Q: The target is Activator of Hsp90 ATPase homologue 1/2-like C-terminal domain-containing protein, from Bacteria.
Target sequence: MTTIHHQVPIHAPVENVYEAISTAQGIGTWWDKQIAVKTDLGLVLVHNPGPEHGAVKMRVVERVPNTRVEWECISQHPRSSPASAWTGTRFMFDLTEADGNLERGRDTILDFRQTGYDEKSEFFESNRAAWGEVLGNLKRVVESNRSQGSAK
Starting design, an 89-residue minibinder: DEMEALLDEAEKLINKIQAELAELEEEGEEYEFFYNEFEDKFDDIYDEINDASEEAFESDEEITEEQMEEYIQKLEDLLEEIIEVRENR

A model of the two together, with the target as the first chain:
Amino acid sequence: MTTIHHQVPIHAPVENVYEAISTAQGIGTWWDKQIAVKTDLGLVLVHNPGPEHGAVKMRVVERVPNTRVEWECISQHPRSSPASAWTGTRFMFDLTEADGNLERGRDTILDFRQTGYDEKSEFFESNRAAWGEVLGNLKRVVESNRSQGSAK
Amino acid sequence: DEMEALLDEAEKLINKIQAELAELEEEGEEYEFFYNEFEDKFDDIYDEINDASEEAFESDEEITEEQMEEYIQKLEDLLEEIIEVRENR
Repeated sequence: MTTIHHQVPIHAPVENVYEAISTAQGIGTWWDKQIAVKTDLGLVLVHNPGPEHGAVKMRVVERVPNTRVEWECISQHPRSSPASAWTGTRFMFDLTEADGNLERGRDTILDFRQTGYDEKSEFFESNRAAWGEVLGNLKRVVESNRSQGSAK
Repeated sequence: DEMEALLDEAEKLINKIQAELAELEEEGEEYEFFYNEFEDKFDDIYDEINDASEEAFESDEEITEEQMEEYIQKLEDLLEEIIEVRENR
């Protein structure tokens, strides 16, 4: 078992990054649109990548304002789907304020981790690369909204 | 949990609609008008659920079982429309 790790410097205030990763609408600006419902398991986020994969479900384990979001994948998927390697893994978004200069405002360092991943999975390298790309979208969206104060 | 069961039902309907839309898209340009119309309707329902999801975060108002049942009904109606078009080909 291993951890997929991406560290992403983002030229935006930590509050703007946190909003983008902690709300259903925010997540939909850089990733898939989420359905969010409260269940006996807690808050559950769902997105639907297609019928060959099935619905991906994330239990929201923790939300610490401007600091941390954690999900656990609780859905099951066919072995042919890359999502089959997600079941039971944890997704951690850790935010740290970074020193910026006065002309640029404050920056954020996002530490993304997906833990409990089987490094022997045939999907490991493609999943690691895909998260890099998706987090790049997050960076672009949040940086483009910096002058407006928050993402819409 | 009743909400978990409703969520599972909605997810199965969404997957069926996605599969039917994929089949309709593969049938070619003569079905392009229907595909585009049905895709727009699906996106509208999905956006409605996504918007309701955001209200649950902001206001502590949750999507209720009654609301989820209404979304399920909209998804069922759409699936029936798609199947009807495909049966008449």
Structures and outcomes alike are computed here, not measured: each verdict on binding comes from a model's scoring of the interface. The first step makes three edits in the binder's helix 2: Ile49Met, Ser53Gly and Phe57Val. Ile49 touches the target's Ile35, Ser53 hydrogen-bonds to the backbone of Ala36, and Phe57 covers Thr23, Ala24, Ala36 and Leu43. Is this variant predicted to bind better or worse than the working design?

A: Worse, by prediction, so the working design is unchanged. Met49 still reaches Ile35, but Gly53 loses the hydrogen bond and Val57 makes only slight contact with Ala36 and Leu43. Lost side-chain bulk at 53 and 57 probably contributes, though the three edits can't be separated.

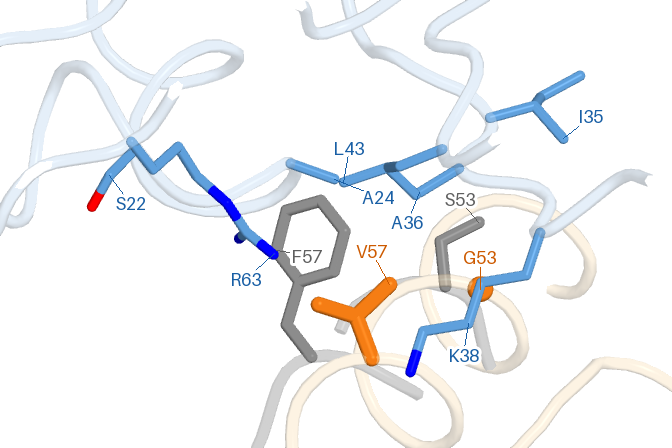
Phe57Val and Ser53Gly, with old side chains in gray, new ones in orange and target residues, including Ala24, Ala36 and Leu43, in blue. Here and below, any dashes link polar atoms that lie close in one sampled model; the description keeps to bonds found in a majority of the models.

Q: Next, Glu54Asp and Phe57Leu, again in helix 2. Glu54 hydrogen-bonds to the backbone of the target's Ala24 and Gln25, and Phe57 sits as before. If we make both, do we lose predicted affinity?

A: No, predicted affinity is about the same, and the working design stays. Asp54 keeps both hydrogen bonds, and Leu57 still covers Thr23, Ala24, Ala36 and Leu43. Each edit preserves the character of the side chain, acidic or greasy, which may be why little changes.

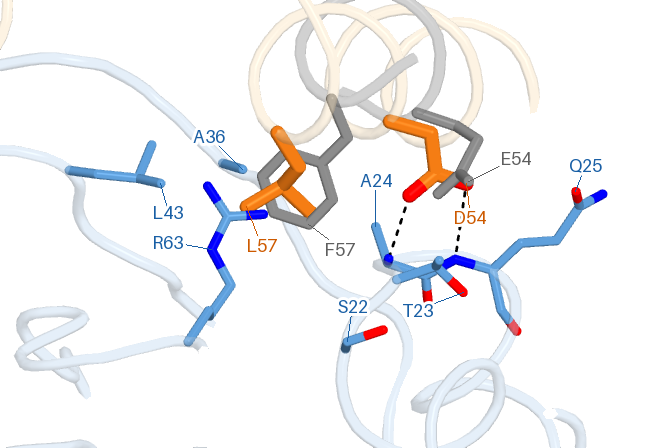
Phe57Leu and Glu54Asp beside the target's Thr23, Ala24, Gln25, Ala36 and Leu43.

Q: This step combines Asn15Gln in helix 1 with Tyr46Glu and Glu54Leu in helix 2. Asn15 makes only light contact around Asn48 to Ala55. Tyr46 lies on Lys33 and Ile35, with hydrogen bonds to Lys33's backbone and to Asn48. Glu54 holds the backbone of Ala24 and Gln25. Is the variant predicted to be a stronger binder?

A: No, it is predicted to be far weaker, and it is dropped. None of the three new residues is placed reliably, so there are no new contacts to interpret. Losing Tyr46's aromatic ring is a plausible cause, but the edits came together and none can be singled out.

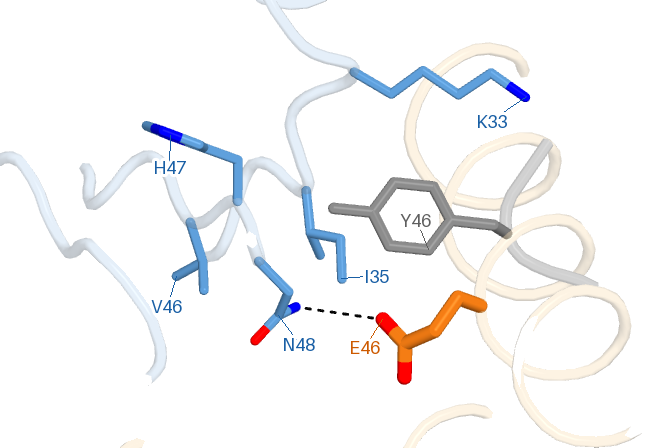
Tyr46Glu near the target's Lys33, Ile35 and Asn48.

Q: Now Glu4Met in helix 1 and Glu54Phe in helix 2. Glu4 touches Thr39 and Leu41, and Glu54 has its hydrogen bonds to Ala24 and Gln25. Is this variant predicted to bind less well than the working design?

A: No; better binding is predicted, and this variant becomes the working design. Met4 keeps Thr39 but not Leu41, while Phe54 rests against Gln25 without the old hydrogen bonds. Two acids have given way to hydrophobic side chains, which may suit these surfaces better. The pair shares the credit.

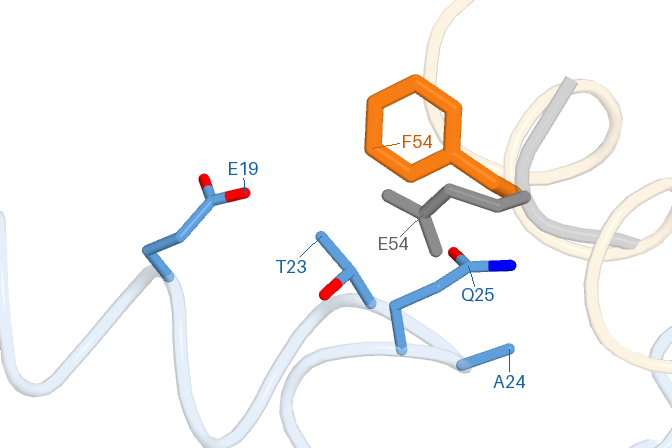
Glu54Phe near the target's Thr23, Ala24 and Gln25.

Q: From that new working design, take Met3Thr in helix 1, Phe54Glu in helix 2 and Glu62Pro in the loop after it. Met3 covers Val37 and Thr39, Phe54 touches Gln25, and Glu62 lies along Lys38. Is predicted binding lost?

A: Yes, predicted binding declines by a large margin, and the working design stands. The model can't settle where any of the three new side chains goes. Thr3 is smaller and more polar than Met3, and Pro62 has no charge to offer Lys38. Either could hurt, as could undoing Phe54.

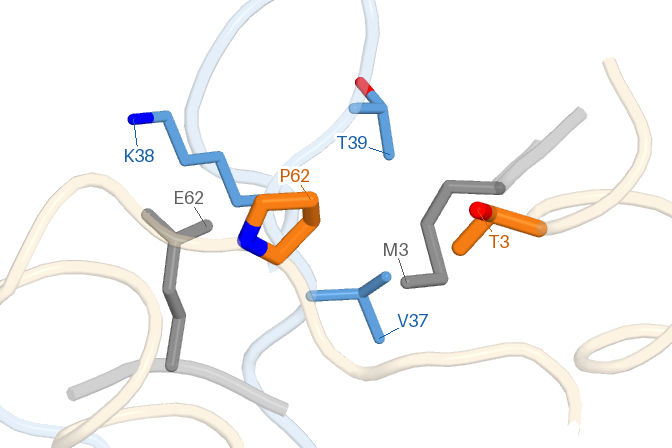
Met3Thr and Glu62Pro near the target's Val37, Lys38 and Thr39.

Q: Ala19Arg in helix 1 comes next, with Asn50Arg in helix 2. Ala19 touches Pro51. Asn50 lies on Lys33 and hydrogen-bonds to Gln34's backbone, while its own backbone bonds to Gln25. Is this variant predicted to bind better or worse?

A: Worse, by prediction, so neither edit is kept. Arg19 holds Pro51 and adds a hydrogen bond to its backbone. Arg50 loses Asn50's hydrogen bonds and sits close to Lys33, another positive charge. That repulsion may cost something, but the pair was not split.

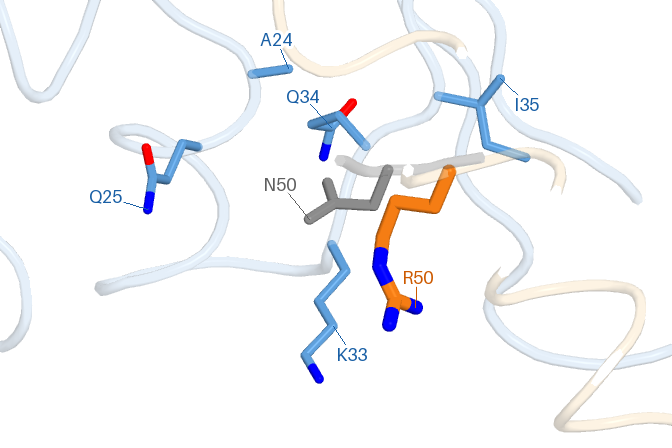
Asn50Arg near the target's Gln25, Lys33 and Gln34.

Q: Asn50Arg returns, this time with Met3Ser and Glu11Ile, both in helix 1. Met3 covers Val37 and Thr39, Glu11 lies against Val46 and Ala55, and Asn50 is as just described. Do we lose predicted affinity?

A: Yes, predicted affinity falls, and by a lot; the working design remains. Ile11 keeps its contacts and adds Lys57, and Arg50 still lies on Lys33. Ser3, however, has left Val37 and Thr39 and only grazes Lys38. The small, polar serine is the likeliest weak spot, though the grouping leaves this unproven.

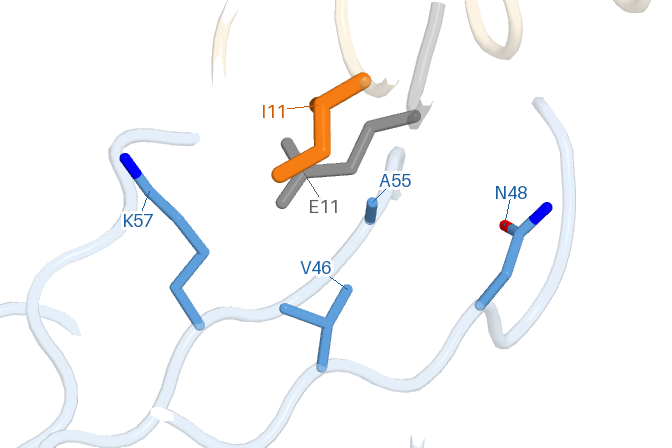
Glu11Ile among the target's Val46, Asn48, Ala55 and Lys57.

Q: What about Glu11Arg alone? In the working design Glu11 touches Val46 and Ala55. Is the variant predicted to be a stronger binder?

A: No, it is predicted to be about equivalent, so the working design is kept. Arg11 stays on Ala55 and hydrogen-bonds to its backbone, but gives up Val46. Elsewhere some contacts appear and others vanish, so gains and losses may roughly cancel. A negative charge does not seem essential here.

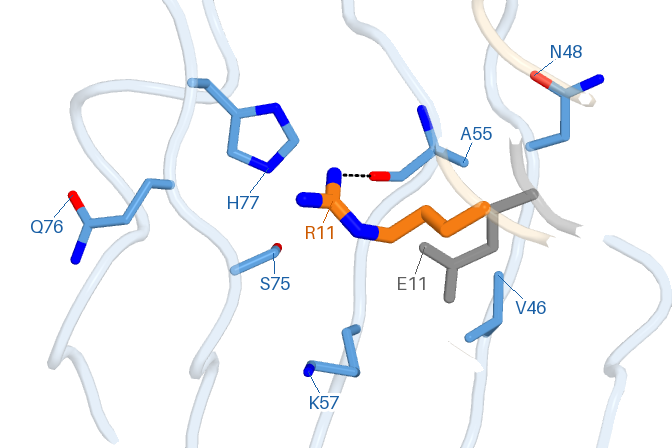
Glu11Arg near the target's Val46, Ala55 and Lys57.

Q: This step pairs Asp1Ser, at the binder's first residue, with Glu62Pro in the loop. Asp1 touches Thr39 and Asp40 and hydrogen-bonds to Asp40's backbone, despite the like charge nearby. Glu62 lies along Lys38. Is the variant predicted to bind less well than the working design?

A: Yes, predicted binding is far weaker, and the edits are discarded. Yet Ser1 still hydrogen-bonds to Asp40, and Pro62 touches Val37, Lys38 and Leu43. The local contacts therefore don't explain the size of the drop. Losing the negative charge beside Lys38 is one possible factor.

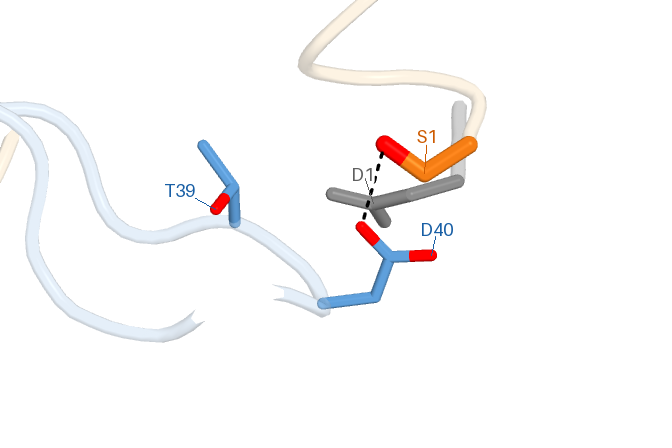
Asp1Ser beside the target's Thr39 and Asp40.

Q: Ile14Leu in helix 1 and Ile63Phe in the loop swap one hydrophobic residue for another. Ile14 touches Asn48, and Ile63 touches Val37. Is predicted binding lost?

A: Yes, it is predicted to drop sharply, so the working design stays. Leu14 still meets Asn48 and Phe63 still meets Val37, so these contacts give no clear reason. A changed side-chain shape may fit badly, but which edit matters is unknown.

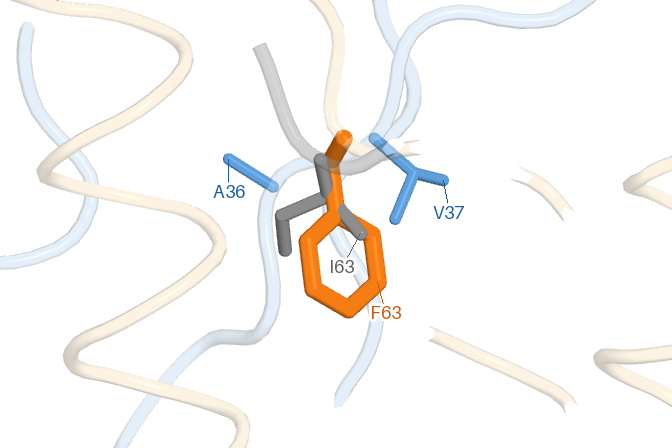
Ile63Phe near the target's Ala36 and Val37.

Q: Ile63Glu, then, with nothing else changed. Ile63 touches Val37. Is this variant predicted to bind better or worse than the working design?

A: Far worse, by prediction, and it goes no further. Glu63 has no dependable position in the model. As the only edit, it carries the whole effect: a charged side chain is probably a poor replacement for a greasy one beside Val37.

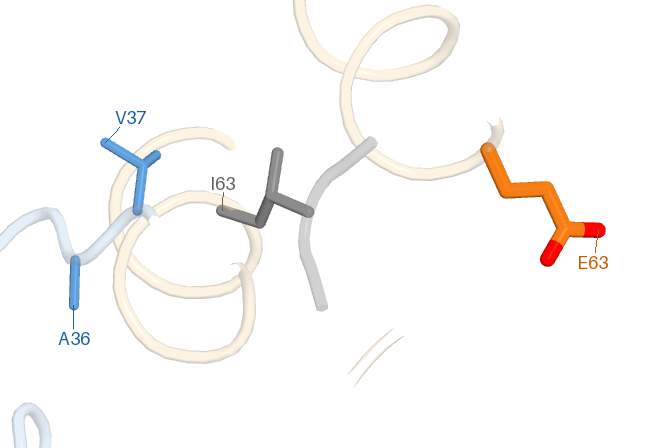
Ile63Glu, laid onto the earlier design's pose, near the target's Ala36 and Val37.

Q: Three edits again: Asp1Ala at the start of the chain, Gln18Glu in helix 1 and Glu62Asp in the loop. Asp1 holds Asp40 and touches Thr39, Gln18 hydrogen-bonds to Asn48's backbone and touches Pro51, and Glu62 lies along Lys38. If we make them, do we lose predicted affinity?

A: Yes, the predicted loss is large, and the working design is unchanged. Asp62 forms a salt bridge with Lys38, so that site looks intact. Ala1 keeps only a hydrogen bond from its own backbone to Asp40, and Glu18 has no lasting contact with the target. Those losses may matter, but their shares are unknown.

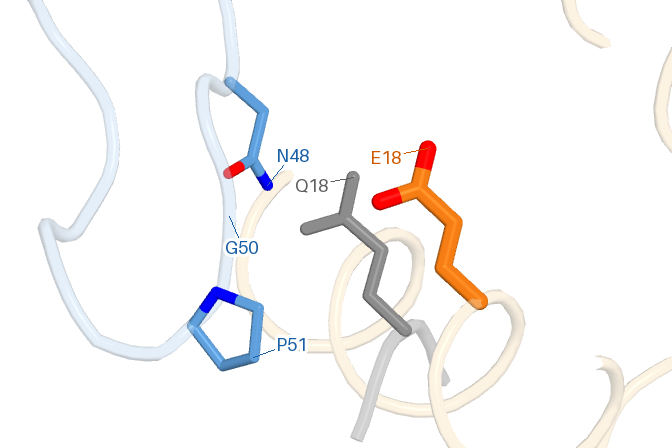
Gln18Glu near the target's Asn48, Gly50 and Pro51.

Q: Now three edits in helix 2: Lys41Arg, Asn50Arg and Phe57Glu. Lys41 makes no steady contact with the target. Asn50 works around Gln25, Lys33 and Gln34, and Phe57 covers Ser22, Thr23, Leu43 and Leu45. Is this predicted to be a stronger binder?

A: Yes, it is predicted to be stronger, and it becomes the working design. Arg41 still touches nothing. Arg50 reaches Ile35 and hydrogen-bonds to Gln34's backbone, though it remains near Lys33. Glu57 touches Thr23, Ala24 and Ala36 and hydrogen-bonds to Ala24's backbone. That new polar contact may help, but the three edits share the credit.

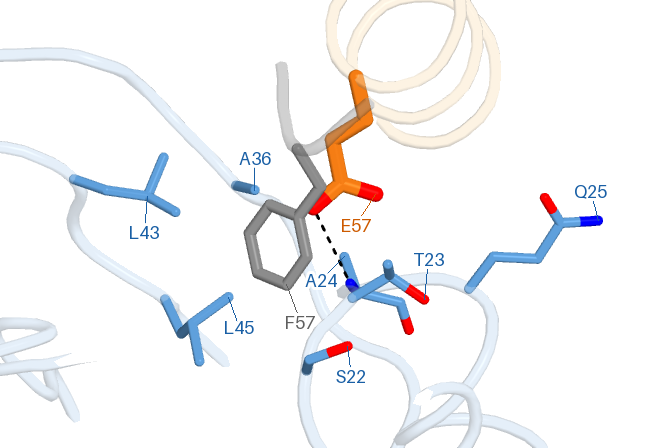
Phe57Glu near the target's Thr23, Ala24, Ala36 and Leu43.

Q: Back to helix 1 for Glu11Val on its own. Glu11 now touches Val46 and Ala55 and hydrogen-bonds to Asn48. Is the variant predicted to bind less well than the working design?

A: No; better binding is predicted, and Val11 joins the working design. It lies against Lys57, while neighboring Asn15 and Gln18 gain hydrogen bonds to Ala55's backbone and to Asn48. An uncharged, compact side chain may let its neighbors settle better. Here the predicted gain belongs to one edit.

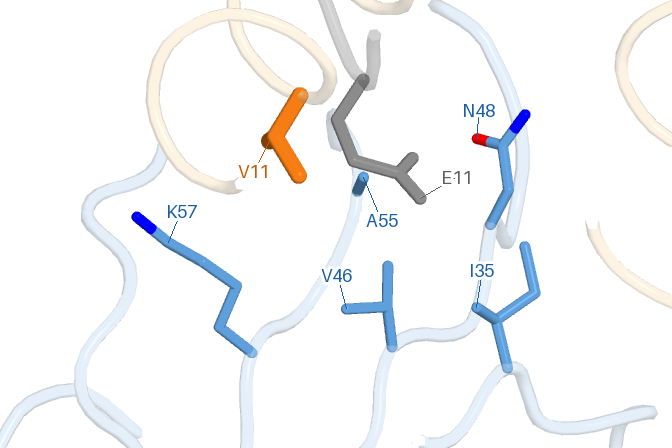
Glu11Val near the target's Val46, Asn48, Ala55 and Lys57.

Q: Ile49Asp and Glu57Ser are next, both in helix 2. Ile49 touches Ile35, while Glu57 touches Thr23 and Ala24 and hydrogen-bonds to the backbone of Ala24 and Gln25. Is predicted binding lost?

A: Yes, predicted binding falls steeply, and the working design holds. Neither new side chain is modelled with any certainty. Asp49 would set a charge against hydrophobic Ile35, and Ser57 is shorter than Glu57. Both are plausible causes, not separable ones.

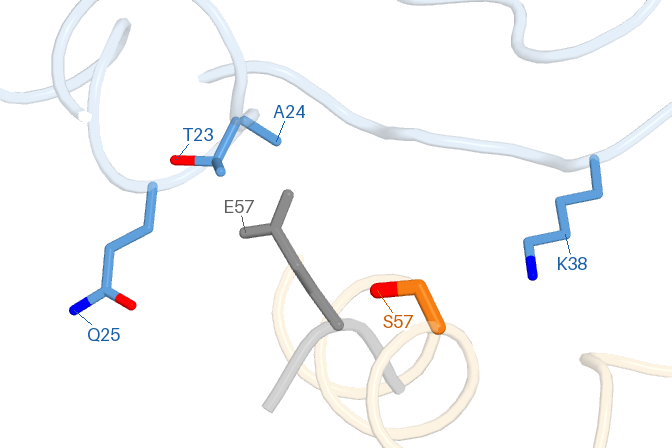
Glu57Ser near the target's Thr23, Ala24 and Gln25.

Q: And Glu32Ala, at a helix 2 position with no steady contact with the target? Is it predicted to bind better or worse than the working design?

A: Neither; the prediction is about the same, so the edit is not adopted. Ala32 touches nothing either. A few contacts shift near Asp40, around the start of the binder chain, but an edit away from the interface has little to act on directly.

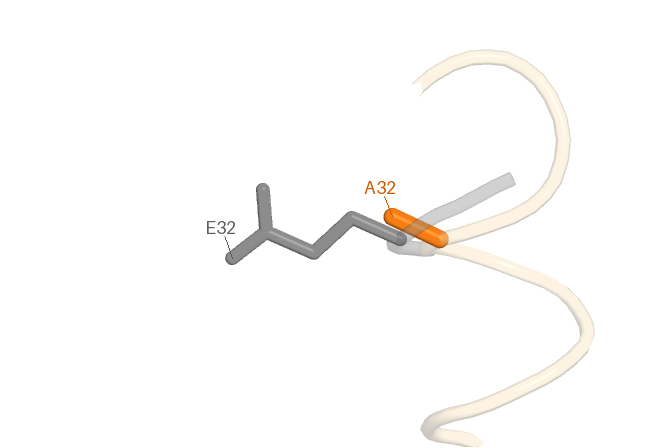
Glu32Ala, with no target residue close enough to be drawn.

Q: Which design is the overall best, then, and how does it compare with the start?

A: It is the working design that gained Val11. It also carries Met4, Arg41, Arg50, Phe54 and Glu57, and is predicted to bind far better than the start.
Final design: DEMMALLDEAVKLINKIQAELAELEEEGEEYEFFYNEFEDRFDDIYDEIRDASFEAEESDEEITEEQMEEYIQKLEDLLEEIIEVRENR

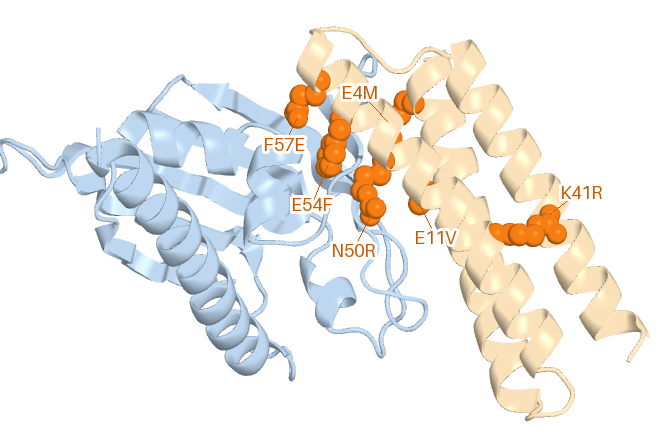
The whole final complex, with the target in pale blue, the binder in pale orange and the side chains that differ from the start as orange spheres.

Q: What does this target want from a binder?

A: The predictions favor a hydrophobic face on helix 1, with Met3, Met4 and Leu7 against the strand and loop around Val37 to Leu41. Small polar replacements at 3 appear only in variants with large predicted losses, always alongside other edits. Position 11 is clearer: valine alone is predicted to help and arginine alone to be neutral, while isoleucine was tried only in a failing group.

On helix 2, they favor Ile49 and Tyr46 near Ile35, and Phe54 beside Gln25. At 57, a side chain long enough to reach Thr23 and Ala24 seems useful: glutamate came in with a predicted gain and leucine was tolerated, whereas valine and serine came with predicted losses. Arg50 is ambiguous, since it appears in two variants predicted to be worse and one predicted to be better.

Acids suit the target's lysines: Asp8 pairs with Lys57 and Glu62 with Lys38, though Asp8 was never tested. Proline at 62 is best avoided, having twice accompanied large predicted losses. The firmest warning is against glutamate at 63, which is predicted to be harmful on its own. Isoleucine is the safer choice there, even though the final model no longer shows it touching Val37.